The target was a lysozyme inhibitor from Rhodobacterales, possibly a single domain of the full protein.

Target sequence: MMRLALIPLLATLPLAAQAEEAAFTCRFTAECYEQEACGESTFTLTADLANERIATEFGDLIVVAVKREPGIKTLFATGEGAEYLMSVTPQGARLSSQLNKGPEVLTYFGACEGAFE

The starting binder, an antibody Fv: VH: DVQLQESGPSLVKPSQTLSLTCSVTGDSIKSGAWSWIRKFPGNRLEYMGYVDFKGITAYNPSLKSRISITRDTSKNQYYLDLNSVTTEDTATYYCANGGRAYWGQGTLVTVSA VL: DIVLTQSPATLSVTPGNSVSLSCRASQSVYSFLHWYQQKSHESPRLLIKYADERASGIPSRFRGRGRGTRFRLSINSVETEDFGMYFCQQSSRSPLTFGGGTKLEIK

Predicted structure:
Amino acid sequence: MMRLALIPLLATLPLAAQAEEAAFTCRFTAECYEQEACGESTFTLTADLANERIATEFGDLIVVAVKREPGIKTLFATGEGAEYLMSVTPQGARLSSQLNKGPEVLTYFGACEGAFE
Amino acid sequence: DVQLQESGPSLVKPSQTLSLTCSVTGDSIKSGAWSWIRKFPGNRLEYMGYVDFKGITAYNPSLKSRISITRDTSKNQYYLDLNSVTTEDTATYYCANGGRAYWGQGTLVTVSA
Amino acid sequence: DIVLTQSPATLSVTPGNSVSLSCRASQSVYSFLHWYQQKSHESPRLLIKYADERASGIPSRFRGRGRGTRFRLSINSVETEDFGMYFCQQSSRSPLTFGGGTKLEIK
């Protein structure tokens, strides 16, 4: 078994491992504006972390940074007049949208498919 | 520069399928989202739907049973198919990127017997 | 669907004067309201995104404001190239919807 020889190589290939990530899709079912009561949402997005892009119905976002840990990805993206923080786990996702000409925040609650393979 | 251009027939008979092509240059449809919008006589605009780089689509519910948006990334083109058209589908059809900052020139499609 | 109601339907103005166009949403769209210009025989041109952010290349005489359900587009010192149709569009909820438009014409 050559498993011991592979462990050091994986530790030395951070960029290559990131480039292999599959695109994943998120659907949000609730959205909350500031301190107001939350409402239903149909917002969806498709994240392509390998190409540092997120496609949404209202435009593309640029991924600026990703923090990868076992069982959770947290990312920062920008575009379309806002800054975005998203956390994704196998059980759900949270997206915070901070408007550039705020301060105003819109928070989305949902889940993603395909983020952990 | 990103440019979009619609092409297809200008006349379609009722009950047929309206099929249009959007050719994209200056950007790749392997990234982002790509949409179709139409403008009826009388200046009413209707968002029809989009396709994204993974092939995920979302359609206006008013068109869901009749509309299909597909893509061919090797040609950098995406397509609109609208089935079972009637004279009420007569409109100028536009393709646009997801943020709608770039639009094609538009193509008038007339549905007439 | 979110209905956007634009008023007035037609606005006549002498070049050099200033105007203001209204867009009212049937429910809150927060700041997700955009403005387009469409001149005769042209495609729509994005003017303002997210209520008040001018799109690339748009002159500073175009200014947007509003949030929630009430939005306005102002054009200071209207120029002859500004005549045409103006549409608002919301992106807070699917399906995306447009207003019925305001025609800006020479007085």

The site spanned several strands and their loops. It offered acidic residues (Glu31, Glu36, Glu57, Asp60, Glu80, Glu104), hydrophobic side chains (Tyr33, Phe58, Leu99, Leu106), a group of threonines (Thr25, Thr44, Thr46) and the basic Lys101.

All structures and binding outcomes here were computed, not measured. Numbering runs sequentially along each chain, without an antibody scheme. Binder residues carry VH or VL, and unprefixed residues belong to the target. Each design was built on the baseline, the best sequence up to that point.

Versus the starting baseline, VH Asp52 to Tyr was predicted to bind far worse. This CDR-H2 aspartate had hydrogen-bonded to the target's Thr46, whereas the tyrosine design could not be placed reliably on the target. A large ring may not have fitted where a short polar group served.

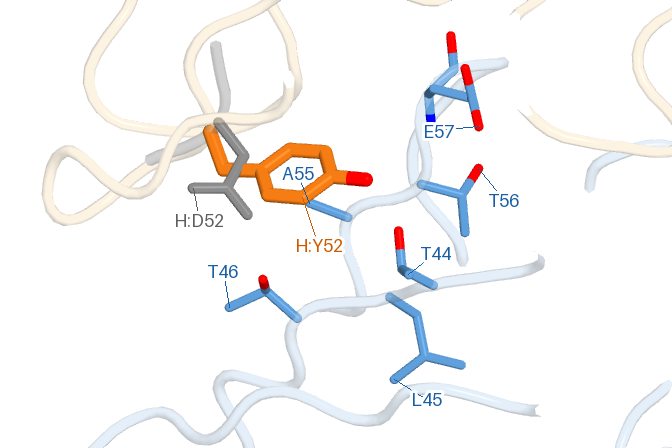
VH Asp52 to Tyr near the target's Thr44, Thr46 and Glu57, with the old side chain gray, the new one orange and target residues blue. Dashes in these pictures mark polar contacts in a single prediction; the description keeps to bonds found in a majority of the models.

Replacing VH Gly98 with Tyr and VH Gly99 with Leu left a much weaker predicted binder. Both CDR-H3 glycines had lain at the edge of contact with Phe58 and Gly59, and the new design found no dependable binding position. Crowding was a likely cause, though the pair could not show which replacement mattered.

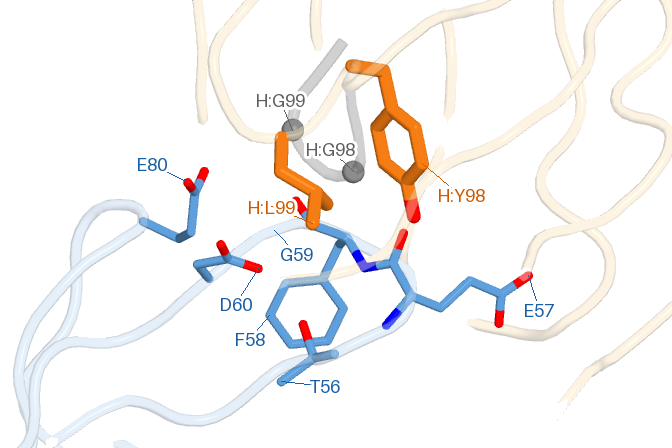
VH Gly98 to Tyr and VH Gly99 to Leu, laid onto the earlier design's pose, near the target's Phe58, Gly59 and Asp60.

With VH Ile56 changed to Val, the binder plausibly bound better in the model. The CDR-H2 isoleucine had only grazed Thr25 and Thr46, while valine rested against Thr25. Being one carbon smaller perhaps let it settle closer. This design became the baseline.

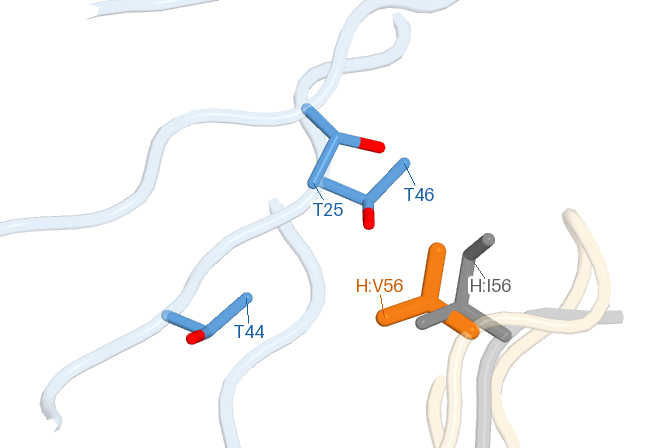
VH Ile56 to Val beside the target's Thr25, Thr44 and Thr46.

The VL Phe32 to Tyr design was probably a weaker binder than the baseline, by prediction. In CDR-L1, phenylalanine had leaned on Leu99. Tyrosine reached Leu106 too, and the VH Gly32 backbone gained a hydrogen bond to Asp60. These gains did not explain the decline, although a hydroxyl can be costly to bury among leucines.

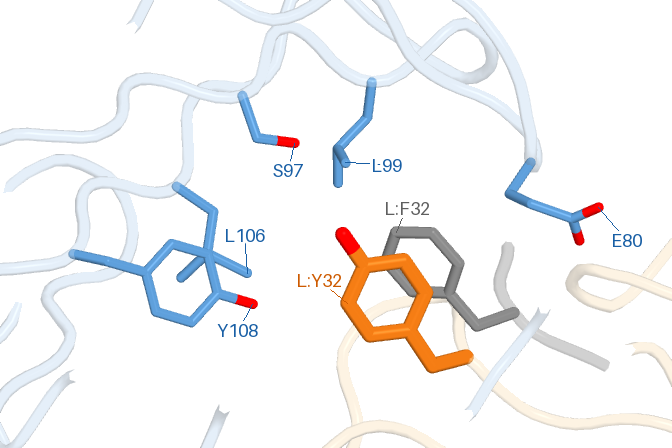
VL Phe32 to Tyr near the target's Leu99, Leu106 and Tyr108.

VH Gly98 to Tyr, on its own, was predicted to bind far worse. The glycine's faint contacts with Glu57, Phe58 and Gly59 gave way to a complex that could not be modelled with confidence. Tyrosine was thus damaging even without the neighboring leucine, presumably through its bulk.

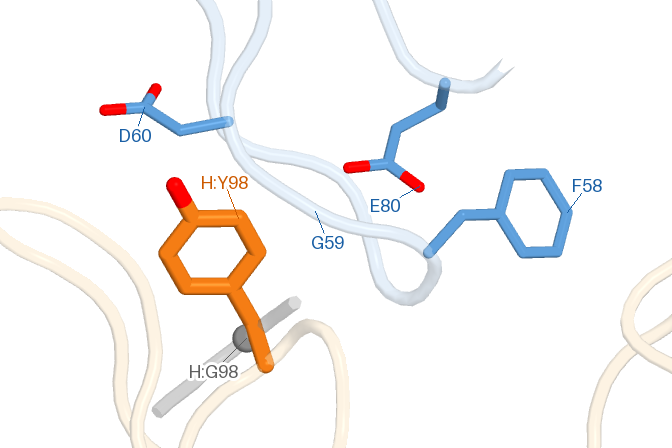
VH Gly98 to Tyr near the target's Phe58, Gly59 and Asp60.

VH Gly32 to Ala left the binder much weaker in the prediction. This CDR-H1 glycine had skirted Ala55 and Asp60, and alanine made similarly slight contact with Arg53 and Asp60. Around it, VH Ser31 gained a backbone hydrogen bond to Arg53, and VH Tyr50 and VH Asp52 found new packing, but VH Phe53 left Thr46. Even a methyl group seemed to shift the neighboring loops.

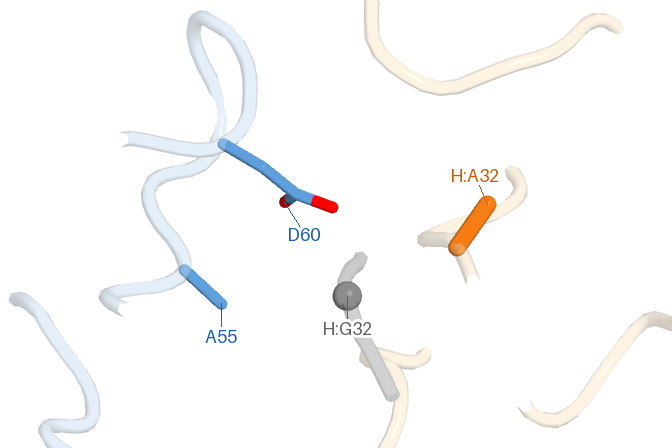
VH Gly32 to Ala beside the target's Ala55 and Asp60.

With VH Gly98 replaced by Val, modelled binding improved. Valine itself only brushed Glu57, so the benefit appeared indirect. VH Arg100 exchanged its hydrogen bond to the Glu57 backbone for a salt bridge with Asp60. VH Tyr50 gained a hydrogen bond to the Thr44 backbone, and the VH Thr57 backbone gained one to Arg27. A compact, branched residue may have steadied CDR-H3 where tyrosine was too large. The valine was carried forward.

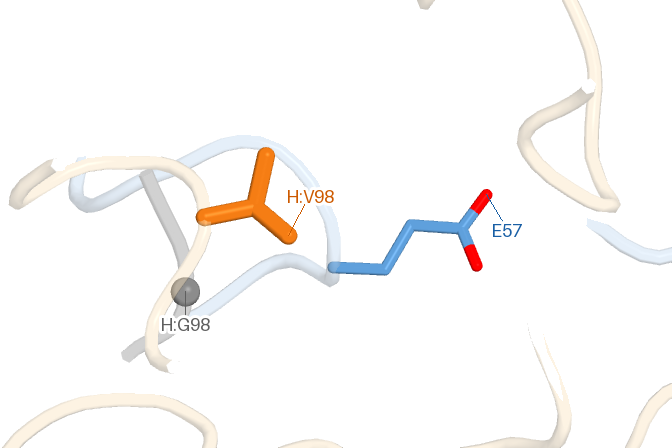
VH Gly98 to Val near the target's Glu57, with the old binder laid onto the new pose.

The VL Ser31 to Ala design was predicted to be about as good a binder as the baseline. Both residues lay against Lys101, suggesting that this CDR-L1 hydroxyl contributed little. A new backbone hydrogen bond from VL Leu96 to Glu57 brought no clear advantage, and serine stayed.

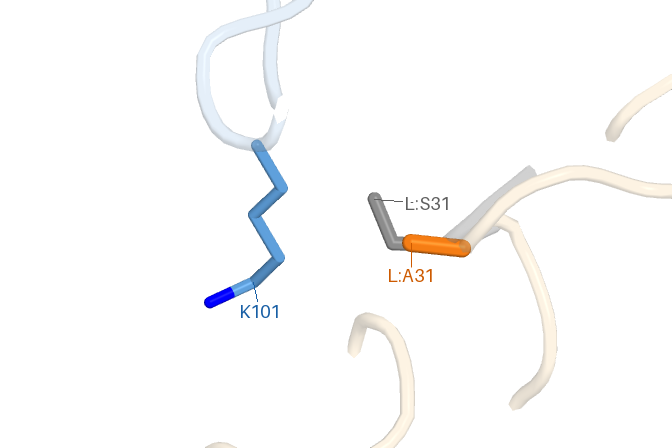
VL Ser31 to Ala beside the target's Lys101.

Versus the baseline, VL Leu96 to Ile was computed to bind better. The CDR-L3 leucine had contacted Glu57. Isoleucine kept that contact, added Phe58 and hydrogen-bonded to Glu57 through its backbone, although VL Ser94 lost its packing against Thr42. Branching nearer the backbone apparently suited the surface beside the aromatic ring. This became the baseline.

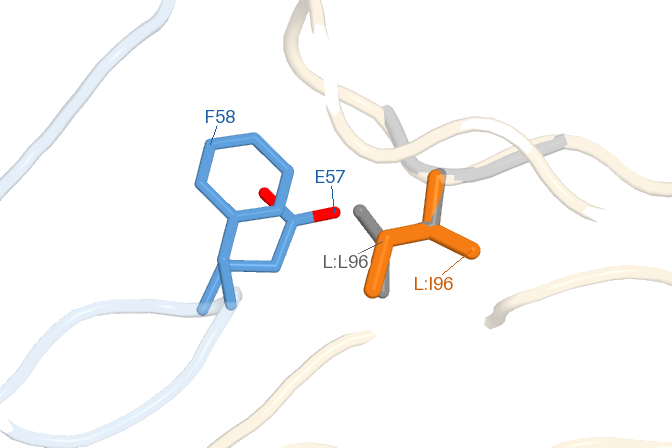
VL Leu96 to Ile beside the target's Glu57 and Phe58.

VH Gly32 to Asn made for a far weaker predicted binder. Unlike glycine, asparagine pressed against Asp60 and formed a backbone hydrogen bond with it. However, CDR-H2 lost the VH Tyr50 bond to Thr44, the VH Phe53 contact with Ala23 and the VH Val56 contact with Thr25. The local gain seemed to come at the adjacent loop's expense.

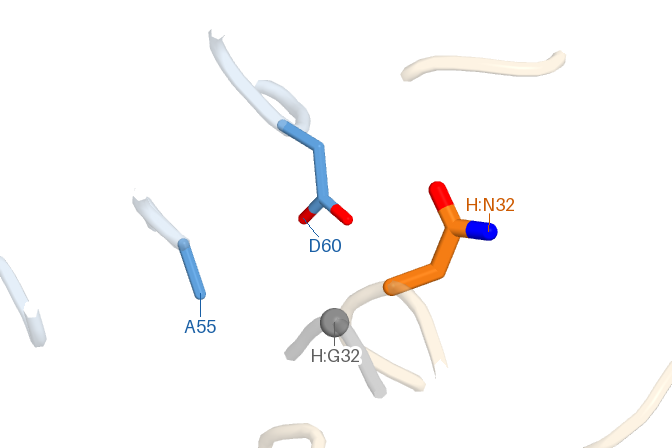
VH Gly32 to Asn beside the target's Ala55 and Asp60.

With VH Lys54 to Ala and VL Ser91 to Arg both in place, the binder was expected to bind better. In CDR-H2, lysine had lain against Ala23 and Thr46, while alanine scarcely reached Thr46. In CDR-L3, arginine kept the serine's contact with Phe58 and added a salt bridge to Glu80. That charge pairing was an appealing explanation, but neither replacement was tested alone. Both entered the baseline.

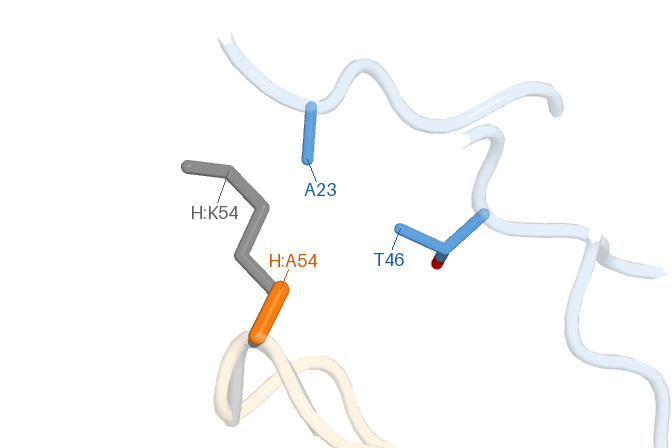
VH Lys54 to Ala beside the target's Ala23 and Thr46.

The design combining VH Tyr50 to His with VL Arg93 to Val was, by prediction, much the weaker binder. Histidine still touched Glu57 but lacked the tyrosine's hydrogen bond to the Thr44 backbone. The CDR-L3 arginine had formed salt bridges with Glu31 and Glu36, and had both packed against and hydrogen-bonded to Tyr33. Short, uncharged valine kept just a trace of contact with Glu31, and VL Tyr30 also drew away from Glu104. Either replacement could have been responsible.

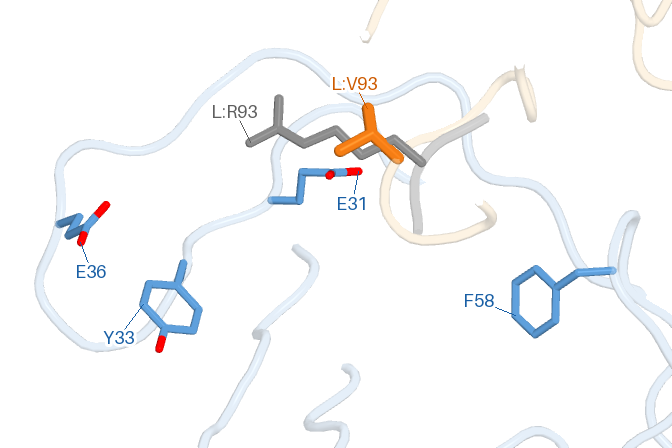
VL Arg93 to Val near the target's Glu31, Tyr33 and Glu36.

VH Gly32 to Gln was predicted to bind worse than the baseline. Glutamine hardly met Asp60. Despite new contacts nearby with Arg53, Ala55 and Thr56, VH Tyr50 lost its bond to Thr44 and VH Phe53 left Ala23 and Thr46. Every side chain tried here had disturbed CDR-H2, suggesting a need for glycine's small size or backbone freedom.

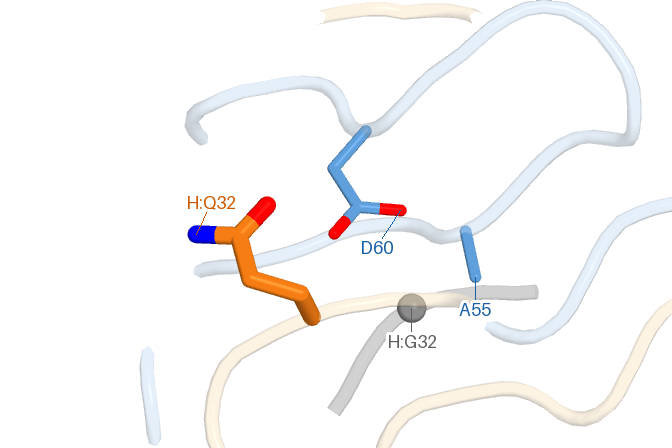
VH Gly32 to Gln beside the target's Ala55 and Asp60.

VL Tyr50 to Thr left predicted binding about the same. The CDR-L2 tyrosine had covered Glu80 and Gly81 and hydrogen-bonded to Glu80. Threonine lost those contacts, but kept the backbone bond to Lys101 and nestled against it. VL Lys49 took over the salt bridge to Glu80 from VL Arg91, which instead hydrogen-bonded to Tyr84 and the Glu80 backbone. This reshuffling may have offset the losses, which included VH Tyr47 and VL Ile96 contacts with Glu57. Tyrosine was retained.

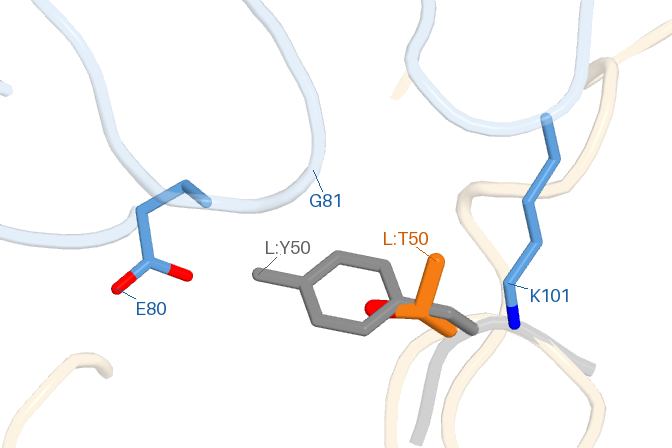
VL Tyr50 to Thr near the target's Glu80, Gly81 and Lys101.

With VL Ser92 changed to Ala, the binder plausibly bound just as well in the model. Both residues were only marginally near Phe58 and Tyr108, so this CDR-L3 hydroxyl apparently had little to do. The baseline was unchanged.

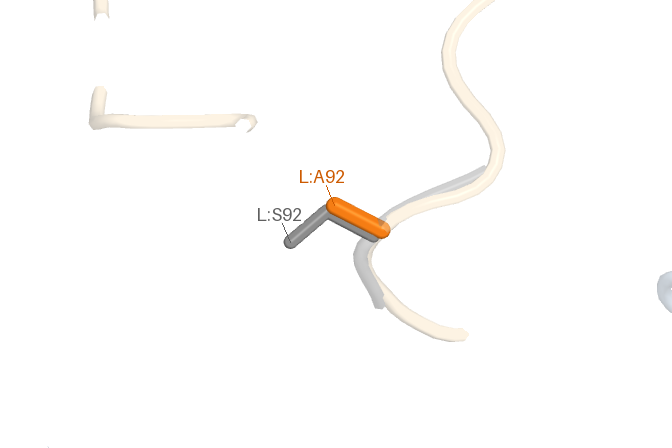
VL Ser92 to Ala, with no target residue close enough to be drawn.

The VL Glu53 to Gln design was probably the weaker binder, as computed against the baseline. The CDR-L2 glutamate had lain along Lys101 and formed a salt bridge with it, whereas glutamine made little contact. The distant hydrogen bonds to Thr44 and Arg27 also disappeared, as did VL Tyr30 packing against Glu104. Because the two side chains are similar in size, the lost charge was the likely cause.

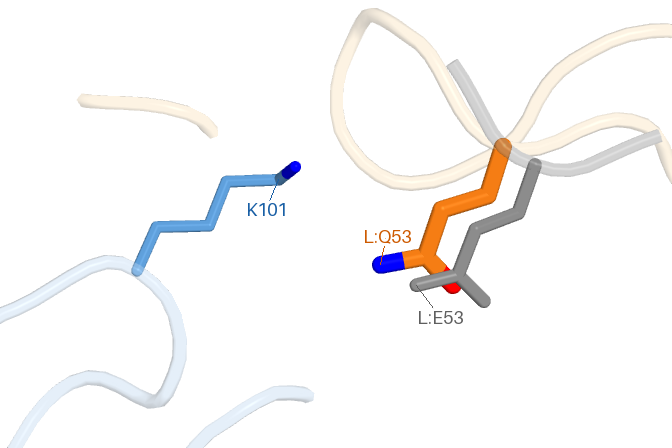
VL Glu53 to Gln beside the target's Lys101.

VH Gly99 to Leu, alone, was predicted to bind far worse. Leucine pressed on Phe58, Gly59 and Glu80, which glycine had only approached. A few contacts formed elsewhere, but VH Tyr50 lost its bond to Thr44 and VH Phe53 came off Ala23 and Thr46. The leucine may have acted as a wedge, displacing VH.

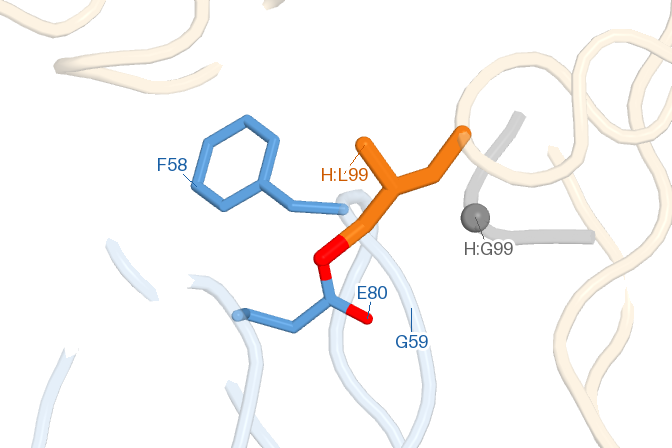
VH Gly99 to Leu beside the target's Phe58, Gly59 and Glu80.

The best design overall carried VH Lys54 to Ala, VH Ile56 to Val, VH Gly98 to Val, VL Ser91 to Arg and VL Leu96 to Ile. It was predicted to bind far better than the start, with a confidently modelled interface.

Final sequence: VH: DVQLQESGPSLVKPSQTLSLTCSVTGDSIKSGAWSWIRKFPGNRLEYMGYVDFAGVTAYNPSLKSRISITRDTSKNQYYLDLNSVTTEDTATYYCANVGRAYWGQGTLVTVSA VL: DIVLTQSPATLSVTPGNSVSLSCRASQSVYSFLHWYQQKSHESPRLLIKYADERASGIPSRFRGRGRGTRFRLSINSVETEDFGMYFCQQRSRSPITFGGGTKLEIK

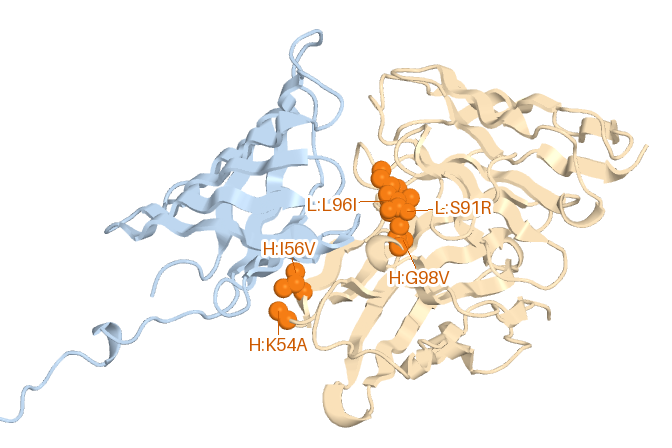
The whole final complex, with the target pale blue, the binder pale orange and side chains that differ from the start as orange spheres.

For this target, the predictions favored complementary charges: arginines at VH 100, VL 91, VL 93 and VL 67 facing Asp60, Glu80, Glu31/Glu36 and Glu104, and acids at VL 52 and VL 53 facing Lys101. Of these pairings, only that of VL Glu53 was probed by a single replacement.

They also favored compact, branched side chains at VH 56 against Thr25, at VL 96 against Glu57 and Phe58, and at VH 98. Aromatic residues supplied much of the remaining contact, with VH Tyr47 and VH Tyr50 on Glu57, VH Phe53 on Ala23 and Thr46, and VL Tyr30 and VL Phe32 on Leu99. VL 31, VL 50 and VL 92 tolerated the smaller residues tried.

The predictions argued for keeping glycine at VH 32 and VH 99 and the short, polar VH Asp52 beside Thr46. They argued against tyrosine at VH 52, VH 98 or VL 32, and against neutralizing VL Glu53. Extra contact at one position was generally a poor trade when it pulled CDR-H2 away from Ala23, Thr44 and Thr46.